# Mutating a nanobody against divalent cation tolerance protein

Target, divalent cation tolerance protein: MLRDDDVVLIVSNAPDTAIARQIAQGLVGQGLAACVNLGAPIVSVYRWQGAVEQAEEIPLTIKTTRGAQEAVVQALGRLHPYEVPEIIVLPVTGGLTAYLDWVREQTRQPASD

Starting nanobody, numbered sequentially along its chain: QVQLQESGGGLVQPGGSLRLSCAASGFTFSDHKMYWVRQAPEKGLEWVSTISPDGDVTYYKDSVKGRFTVSRDNAKNTLYLQMNSLKPEDAAQYYCAKLLLFPGLYNLKESDIEYRGQGTQVTVSS

This is the structural model for those sequences.
Amino acid sequence: MLRDDDVVLIVSNAPDTAIARQIAQGLVGQGLAACVNLGAPIVSVYRWQGAVEQAEEIPLTIKTTRGAQEAVVQALGRLHPYEVPEIIVLPVTGGLTAYLDWVREQTRQPASD
Amino acid sequence: QVQLQESGGGLVQPGGSLRLSCAASGFTFSDHKMYWVRQAPEKGLEWVSTISPDGDVTYYKDSVKGRFTVSRDNAKNTLYLQMNSLKPEDAAQYYCAKLLLFPGLYNLKESDIEYRGQGTQVTVSS
Repeated sequence: MLRDDDVVLIVSNAPDTAIARQIAQGLVGQGLAACVNLGAPIVSVYRWQGAVEQAEEIPLTIKTTRGAQEAVVQALGRLHPYEVPEIIVLPVTGGLTAYLDWVREQTRQPASD
Repeated sequence: QVQLQESGGGLVQPGGSLRLSCAASGFTFSDHKMYWVRQAPEKGLEWVSTISPDGDVTYYKDSVKGRFTVSRDNAKNTLYLQMNSLKPEDAAQYYCAKLLLFPGLYNLKESDIEYRGQGTQVTVSS
């Protein structure tokens, strides 16, 4: 049972904290995300163009709703400096009702009237 | 055939300004993120700035933020870098580039460059 107001997490990574903050501020400021958490630096290990590479990144955890999900993915593609940024959507199967309601409120589109 | 050609470099005193230009051809310029990268003898290849396809989103290396401004004119297929308050540390060969970045912005390698031009030299001396 998938509803537009179901809460989802979207995860991404940014190359540094300044870029991560700019992405987060853009998403929250546009009402596309209720909250974006910036994590401590991580090391990403991945294969790219035939080689195993690594890079230091700042994780982003984005709290939004299923109804805003496509807009968030599009905004991330535009805001992110990478050509192929990590953008993965995870369902939220439960949580504190008051918190989940707050996420729904903050990501509700301007009055559809 | 993709071509990128940088111009506008030169010799300038500390605190001075330069405006770099990059003429692009052989691809749909307006569809792509574009990058300025530079190479100085002591630092290797270094990312300077990124601009989105429509020009609305820009990013800068911390050491140039507030001094450099990247812009583009998609009607002229031209990328620009306005460099103000130049420091000796900014002296380098500057390249207009189209990158194939996954992660790796701060550990840039030649293999991350899909296309670049010949570069334009910026020299800062008192």

All structures and binding outcomes here are computed predictions, and none has been measured.

## Variant 1: H32S/L99N

Against the starting design, H32S/L99N roughly ties on predicted affinity. His32 in the binder's CDR1 loop and Leu99 in its CDR3 loop only graze target Glu83. The smaller Ser32 has no lasting contact, Asn99 stays marginal, and binder Pro103 picks up target Trp48. Neither mutated position appears to contribute much, and the starting design remains the current lead.

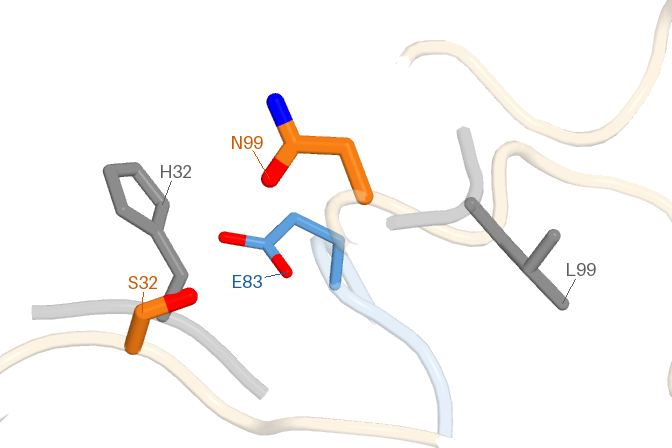
H32S/L99N near target Glu83, with old side chains in gray, new ones in orange and the target in blue. In every panel, a dashed line is a polar contact in that particular model; the text goes by what most predictions agree on, which may be fewer bonds.

## Variant 2: F102M/D112Y

For F102M/D112Y, the computed verdict is neutral. In CDR3, Phe102 rests against target Trp48 and Val84, whereas Met102 meets Tyr82 and Val84. Binder Tyr112 removes a negative charge near target Glu53, hydrogen-bonds to Tyr46 and Glu53, and lies against Trp48. These attractive contacts bring no net benefit, so neither mutation is kept.

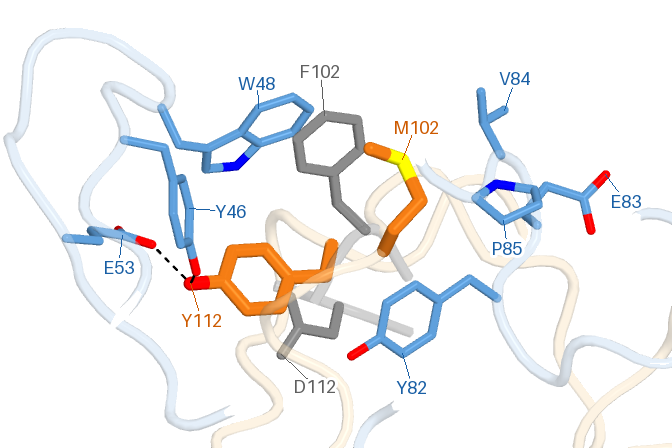
F102M/D112Y among target Tyr46, Trp48, Glu53, Tyr82 and Val84.

## Variant 3: L101W/P103R

When L101W/P103R is applied, predicted binding strengthens. In CDR3, Leu101 only skims the target, but the broad ring of Trp101 reaches target Trp48 and Val84. Arg103 gives up proline's backbone hydrogen bond to target Tyr46, keeps its packing partners, and forms salt bridges with target Glu57 and Glu86. The backbone of binder Gly104 also bonds to target Tyr82.

Better nonpolar burial and complementary charge could each contribute. The pair becomes the current lead.

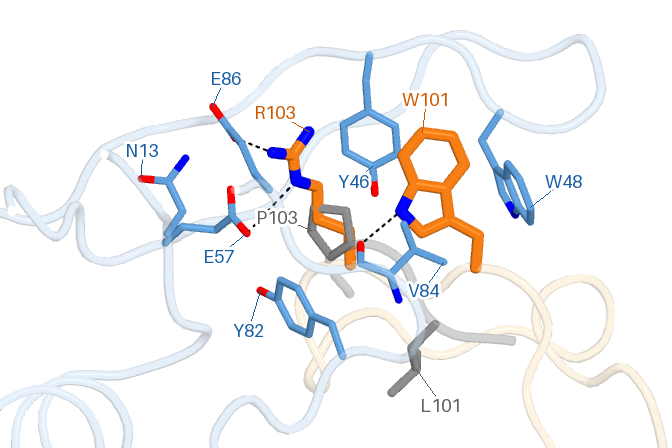
L101W/P103R with target Tyr46, Trp48, Glu57, Tyr82, Val84 and Glu86.

## Variant 4: L99N/N107S

In the modelled complex, L99N/N107S is an affinity-reducing change. Asn107 in CDR3 hydrogen-bonds to the backbone of target Gln54, which the shorter serine only brushes. Binder Arg103 also loses its salt bridge to target Glu86, and packing shifts along the loop. With position 99 still peripheral, the lost polar contacts are a plausible cause. The pair is dropped.

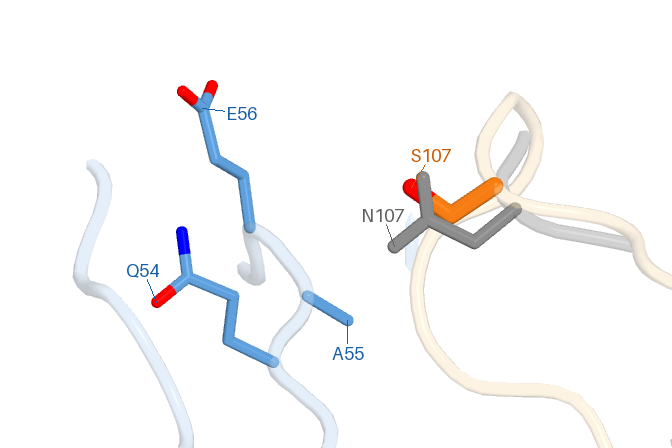
N107S beside target Gln54, Ala55 and Glu56.

## Variant 5: T50S/F102L

T50S/F102L is expected to improve binding. In the current lead, binder Phe102 hardly reaches target Tyr82, while Leu102 settles against it. In CDR2, Ser50 lacks threonine's methyl group and loosens its contact with target Pro81. The binder also gives up contacts with target Pro15 and Gln49. A better fit for leucine may outweigh these losses, and both mutations are carried forward.

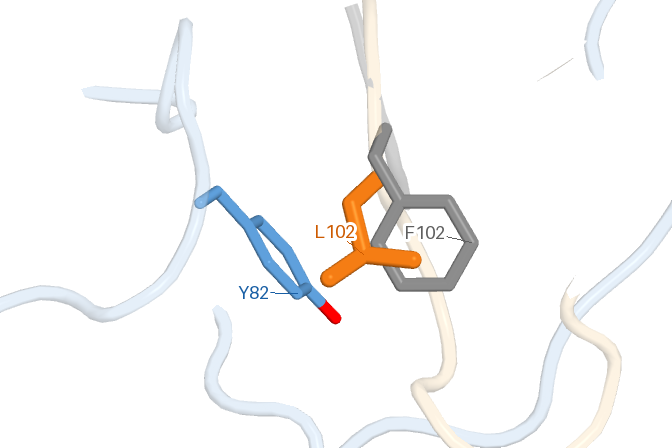
F102L next to target Tyr82.

## Variant 6: V57D/Y59W

V57D/Y59W pushes predicted binding sharply downward. In CDR2, Val57 lies against Leu79 on a target helix, and aspartate replaces that nonpolar contact with a charge that is costly to shield from water. Trp59 keeps tyrosine's hydrogen bond to the Leu79 backbone and reaches target Arg78 and His80, but leaves Gln22. Either the charge or the bulkier ring could be responsible. The current lead stands.

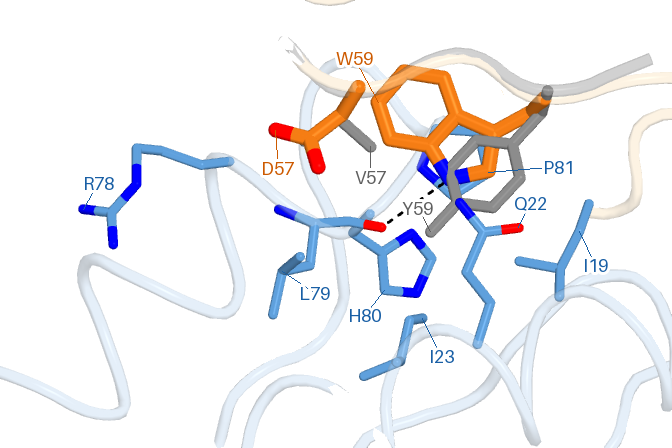
V57D/Y59W with target Ile19, Gln22, Arg78, Leu79, His80 and Pro81.

## Variant 7: S52N/Y106G

Against the current lead, S52N/Y106G wins on predicted affinity. Position 52 in CDR2 only grazes target Arg78 before and after. In CDR3, Gly106 gives up tyrosine's hydrogen bond and packing with target Asp16. The contacts do not explain the gain, although glycine might let the loop adopt a less strained shape. Both mutations are kept.

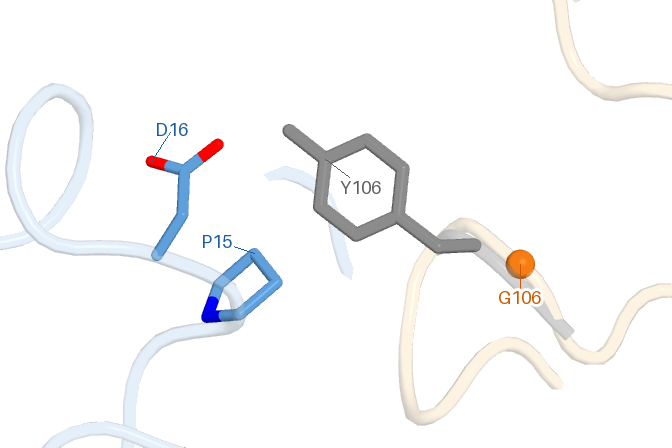
Y106G near target Pro15 and Asp16.

## Variant 8: N52A/W101I

For N52A/W101I, the computed verdict is a large loss. Binder Trp101 spans target Tyr46, Trp48 and Val84, whereas Ile101 moves to target Tyr82 and pairs its backbone with that of Glu83. Binder Tyr35 also loses its hold on Glu83. Since position 52 stays marginal, removal of the large ring is the likelier cause. Neither mutation is retained.

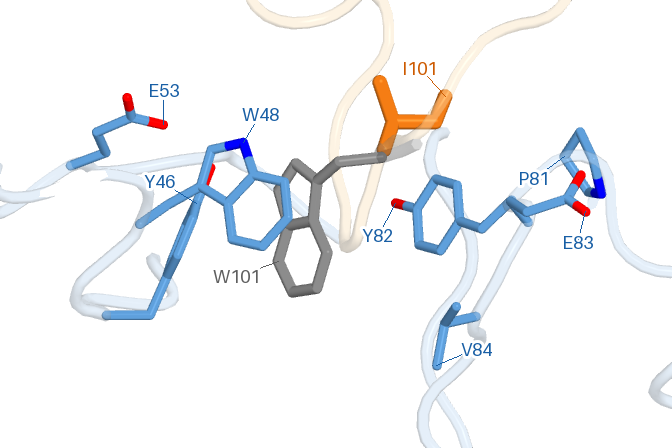
W101I among target Tyr46, Trp48, Tyr82, Glu83 and Val84.

## Variant 9: W101L/L102K

With W101L/L102K applied, binding is predicted to weaken greatly. Of tryptophan's target partners, Leu101 keeps only Val84. Lys102 leaves target Tyr82 for Trp48 and a backbone hydrogen bond with Val84, while binder Arg103 and Gly104 lose their Tyr82 contacts too. The pair seems to unseat this stretch of CDR3 and is discarded.

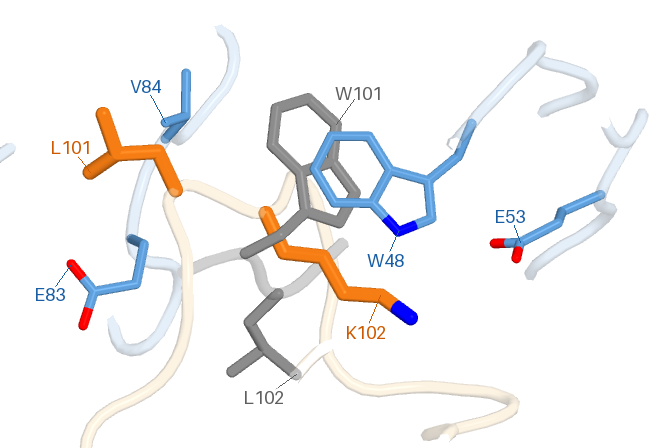
W101L/L102K near target Trp48, Glu53, Glu83 and Val84, with the old binder overlaid on the new pose.

## Variant 10: P53A/L99N

For the modelled complex, P53A/L99N is an affinity-enhancing change. Position 53 in CDR2 has no stable target contact either way, and Asn99 still only brushes target Glu83. Elsewhere, binder Arg103 trades its salt bridge with target Glu57 for a hydrogen bond to the Val84 backbone, and binder Leu105 meets target Asp16.

L99N has already appeared in a tie and a loss, so the benefit may come from removing the proline or from the changed background. The contacts cannot settle this. Both mutations join the current lead.

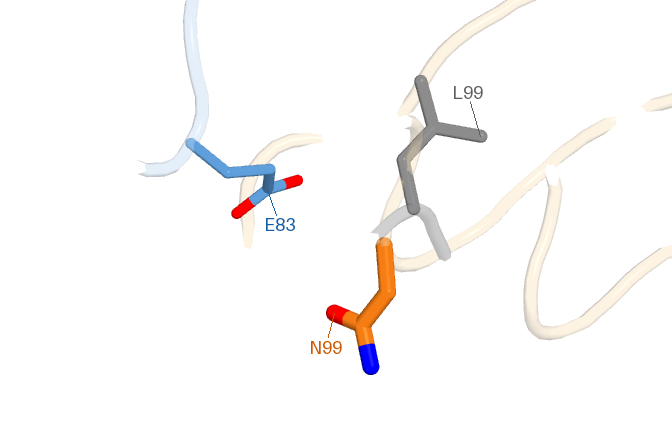
L99N beside target Glu83.

## Variant 11: W101Y/K109D

W101Y/K109D is expected to weaken binding severely. Lys109 in CDR3 forms a salt bridge with Glu53 on a target strand, and aspartate turns that attraction into likely repulsion. Binder Tyr101 keeps target Trp48 but exchanges Tyr46 for Glu83, and binder Ser111 loses its hydrogen bonds to target Gln49. Both mutations may hurt, and neither is kept.

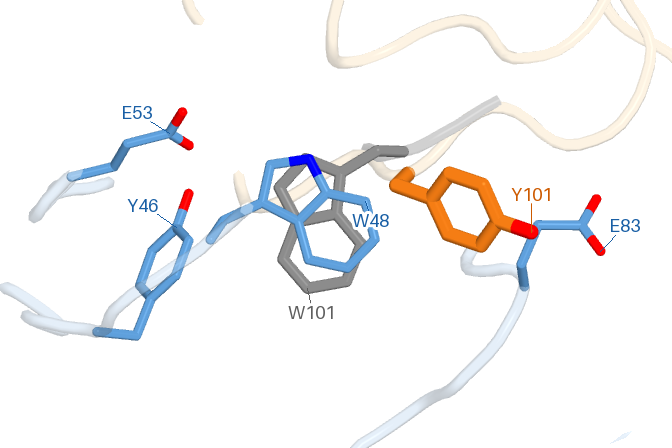
W101Y with target Tyr46, Trp48, Glu53 and Glu83.

## Variant 12: L102P/D112S

L102P/D112S pushes computed binding downward. Binder residue 102 shifts from target Tyr82 to Tyr46, and proline restricts the loop's backbone. Ser112 removes the like charge near target Glu53 but sacrifices aspartate's hydrogen bond to target Trp48. Binder Tyr35 also lets go of target Glu83. Any relief from repulsion appears too small to cover these costs, so the current lead stays.

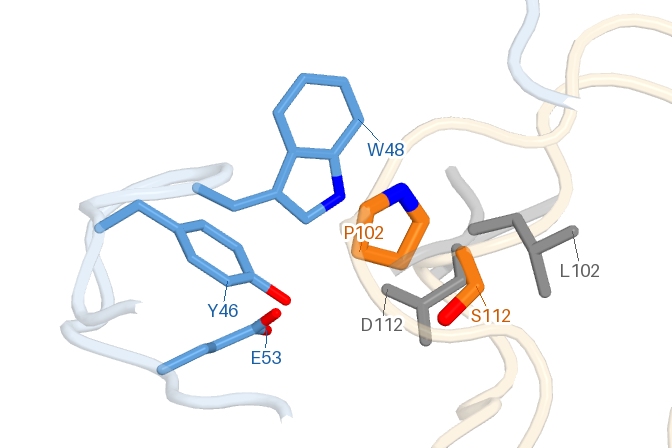
L102P/D112S near target Tyr46, Trp48 and Glu53, with the old binder overlaid on the new pose.

## Variant 13: K33W/W101F

Against the current lead, K33W/W101F loses heavily on predicted affinity. Lys33 in CDR1 hydrogen-bonds to the backbone of target Gly77, His80 and Tyr82, where a helix ends and exposed carbonyls suit a positive amino group. Trp33 adds packing but keeps only the Gly77 bond. Binder Phe101 preserves contact with target Tyr46 and Trp48, which points toward the lost lysine without clearing the smaller ring. The pair is dropped.

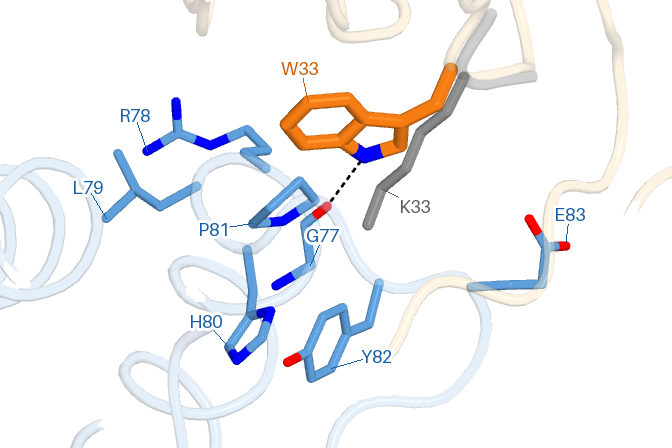
K33W beside the target stretch from Gly77 to Glu83.

## Variant 14: S50L/K109L

For S50L/K109L, the predicted verdict is a large loss. Binder Leu50 restores packing against target Pro81, but Leu109 cannot form the salt bridge to target Glu53 and disengages. Binder Asp112 also loses its bond to target Trp48. This suggests that the positive charge matters, though added bulk at position 50 could also be harmful. The current lead is unchanged.

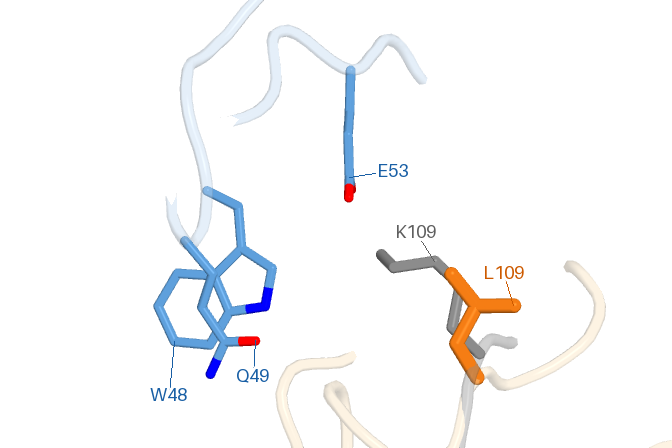
K109L near target Trp48, Gln49 and Glu53.

## Variant 15: K33N/D56Q

When K33N/D56Q is applied, modelled binding weakens. Binder Asn33 is polar but apparently too short to make lysine's bonds to the target backbone. In CDR2, neutral Gln56 loses the salt bridge that Asp56 makes with target Arg78. Each mutation removes a well-matched charged group, so their effects cannot be separated. Neither is carried forward.

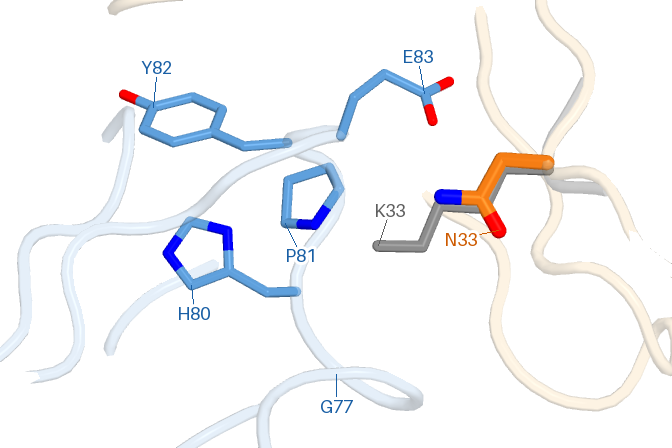
K33N with target Gly77, His80, Pro81, Tyr82 and Glu83.

## Variant 16: K33Y/L105E

By prediction, K33Y/L105E is a strongly affinity-reducing change. The variant cannot be placed reliably on the target, so its new contacts are unknown. It removes both the amino group of binder Lys33 and the side chain of Leu105, which rests on target Pro15 and Asp16. Glutamate there might be repelled by Asp16, but that is conjecture. The current lead holds.

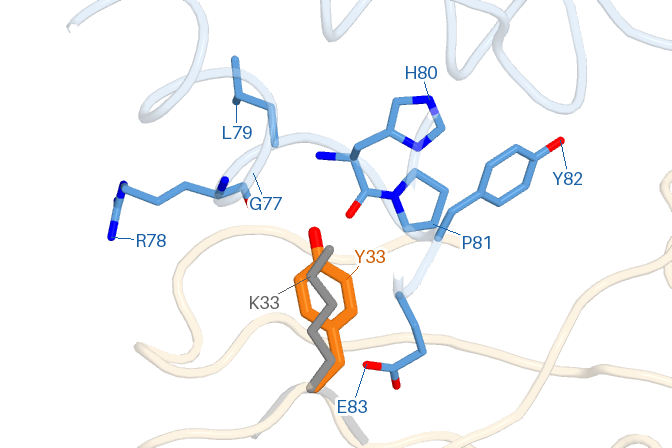
K33Y near target Gly77 to Glu83, with the variant overlaid on the earlier design's pose.

## Variant 17: W101L/K109R

W101L/K109R is expected to weaken binding greatly. Binder Arg109 preserves the salt bridge to target Glu53, while Leu101 keeps target Trp48 but loses Tyr46. With the charge pair intact, the missing tryptophan is the more likely cause, although arginine is not tested alone. The variant is set aside.

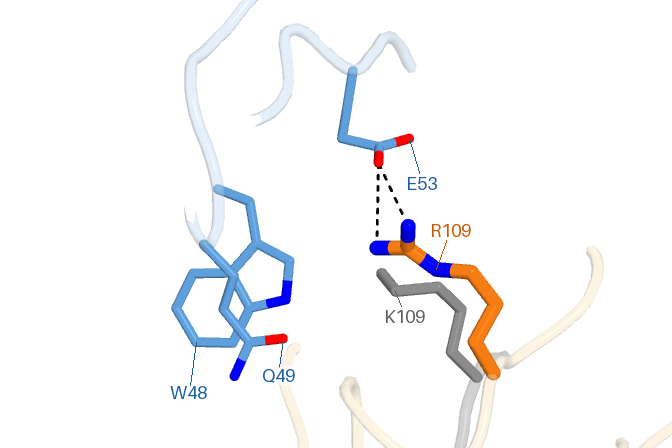
K109R beside target Trp48, Gln49 and Glu53.

## Variant 18: Y35V/W101L

Y35V/W101L drives predicted binding far downward. Tyr35 in CDR1 hydrogen-bonds to the backbone of target Pro81, and both bonds to and lies against Glu83. Valine has neither the reach nor the hydroxyl for this. Binder Leu101 again misses target Tyr46, and binder Leu102 and Arg103 come away from target Tyr82. Damage in both loops probably adds up, and the pair is not kept.

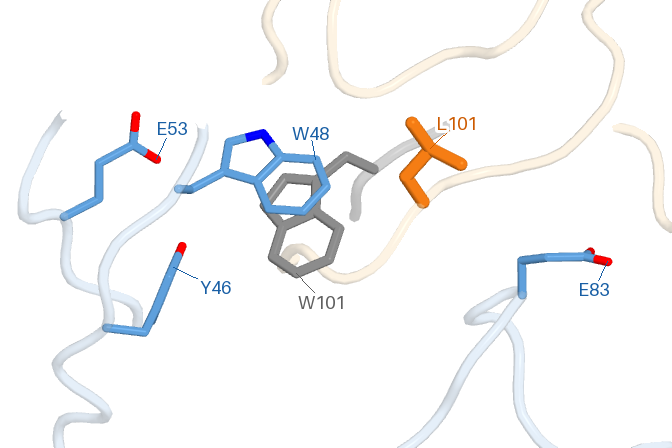
W101L among target Tyr46, Trp48, Glu53 and Glu83.

## Variant 19: W101L/L102K

Against the current lead, which now carries P53A/L99N, W101L/L102K loses on predicted affinity. Binder Leu101 contacts target Trp48 and Glu83 but not Tyr46, and Lys102 only skims target Tyr82. Binder Arg103 regains salt bridges with target Glu57 and Glu86 while losing its bond to Val84.

The loss is milder than in variant 9, suggesting that the cost of a pair depends on the surrounding sequence. The current lead is retained.

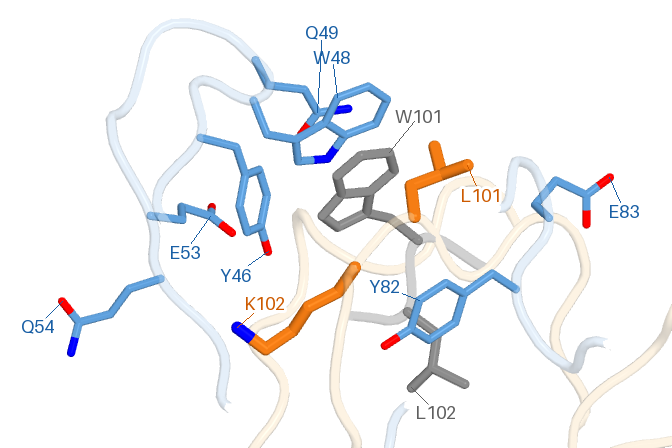
W101L/L102K with target Tyr46, Trp48, Glu53, Tyr82 and Glu83.

## The final design: T50S/S52N/P53A/L99N/L101W/F102L/P103R/Y106G

The best design overall is variant 10, which includes the mutations kept from variants 3, 5 and 7. It is predicted to bind far better than the starting nanobody, and its interface is modelled with confidence.

Final sequence: QVQLQESGGGLVQPGGSLRLSCAASGFTFSDHKMYWVRQAPEKGLEWVSSINADGDVTYYKDSVKGRFTVSRDNAKNTLYLQMNSLKPEDAAQYYCAKNLWLRGLGNLKESDIEYRGQGTQVTVSS

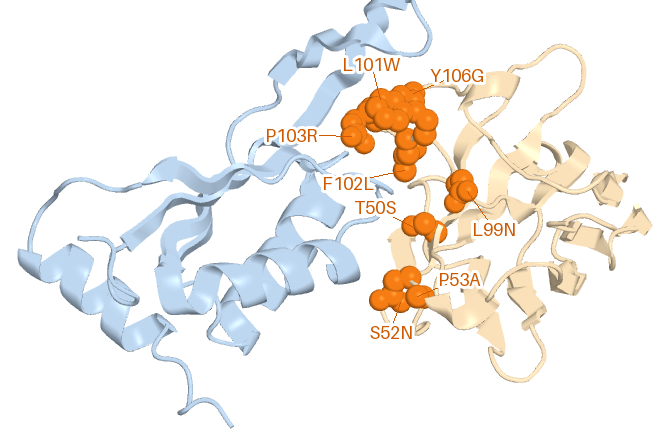
The final complex, with the target in pale blue, the binder in pale orange and side chains that differ from the start as orange spheres.

## What this target wants from a binder

Every mutation was tried in a pair, so preferences at single positions are inferences. The most consistent is for tryptophan at binder position 101, against the target's strand residues Tyr46 and Trp48. Every variant replacing it loses predicted affinity, even with another aromatic ring. Beside it, the predictions favor nonpolar Leu102 on target Tyr82 and the long Arg103 along target Tyr46 and Tyr82. That arginine's salt bridges come and go, and seem dispensable.

Along the target stretch from Gly77 to Glu83, the predictions favor long hydrogen-bond donors that reach the backbone: binder Lys33, Tyr35 and Tyr59. Nonpolar Val57 suits target Leu79. Complementary charges complete the interface, with binder Asp54 and Asp56 facing target Arg78, and binder Lys109 facing target Glu53.

The predictions disfavor variants that shrink position 101, replace Lys33 or Tyr35, put lysine or proline at 102, bring an acid next to target Leu79, or remove the charges at binder positions 56 and 109. Added contacts alone are a poor guide: Tyr112 makes new ones in a variant that only ties, while Ser50 and Gly106 shed them in variants predicted to bind better.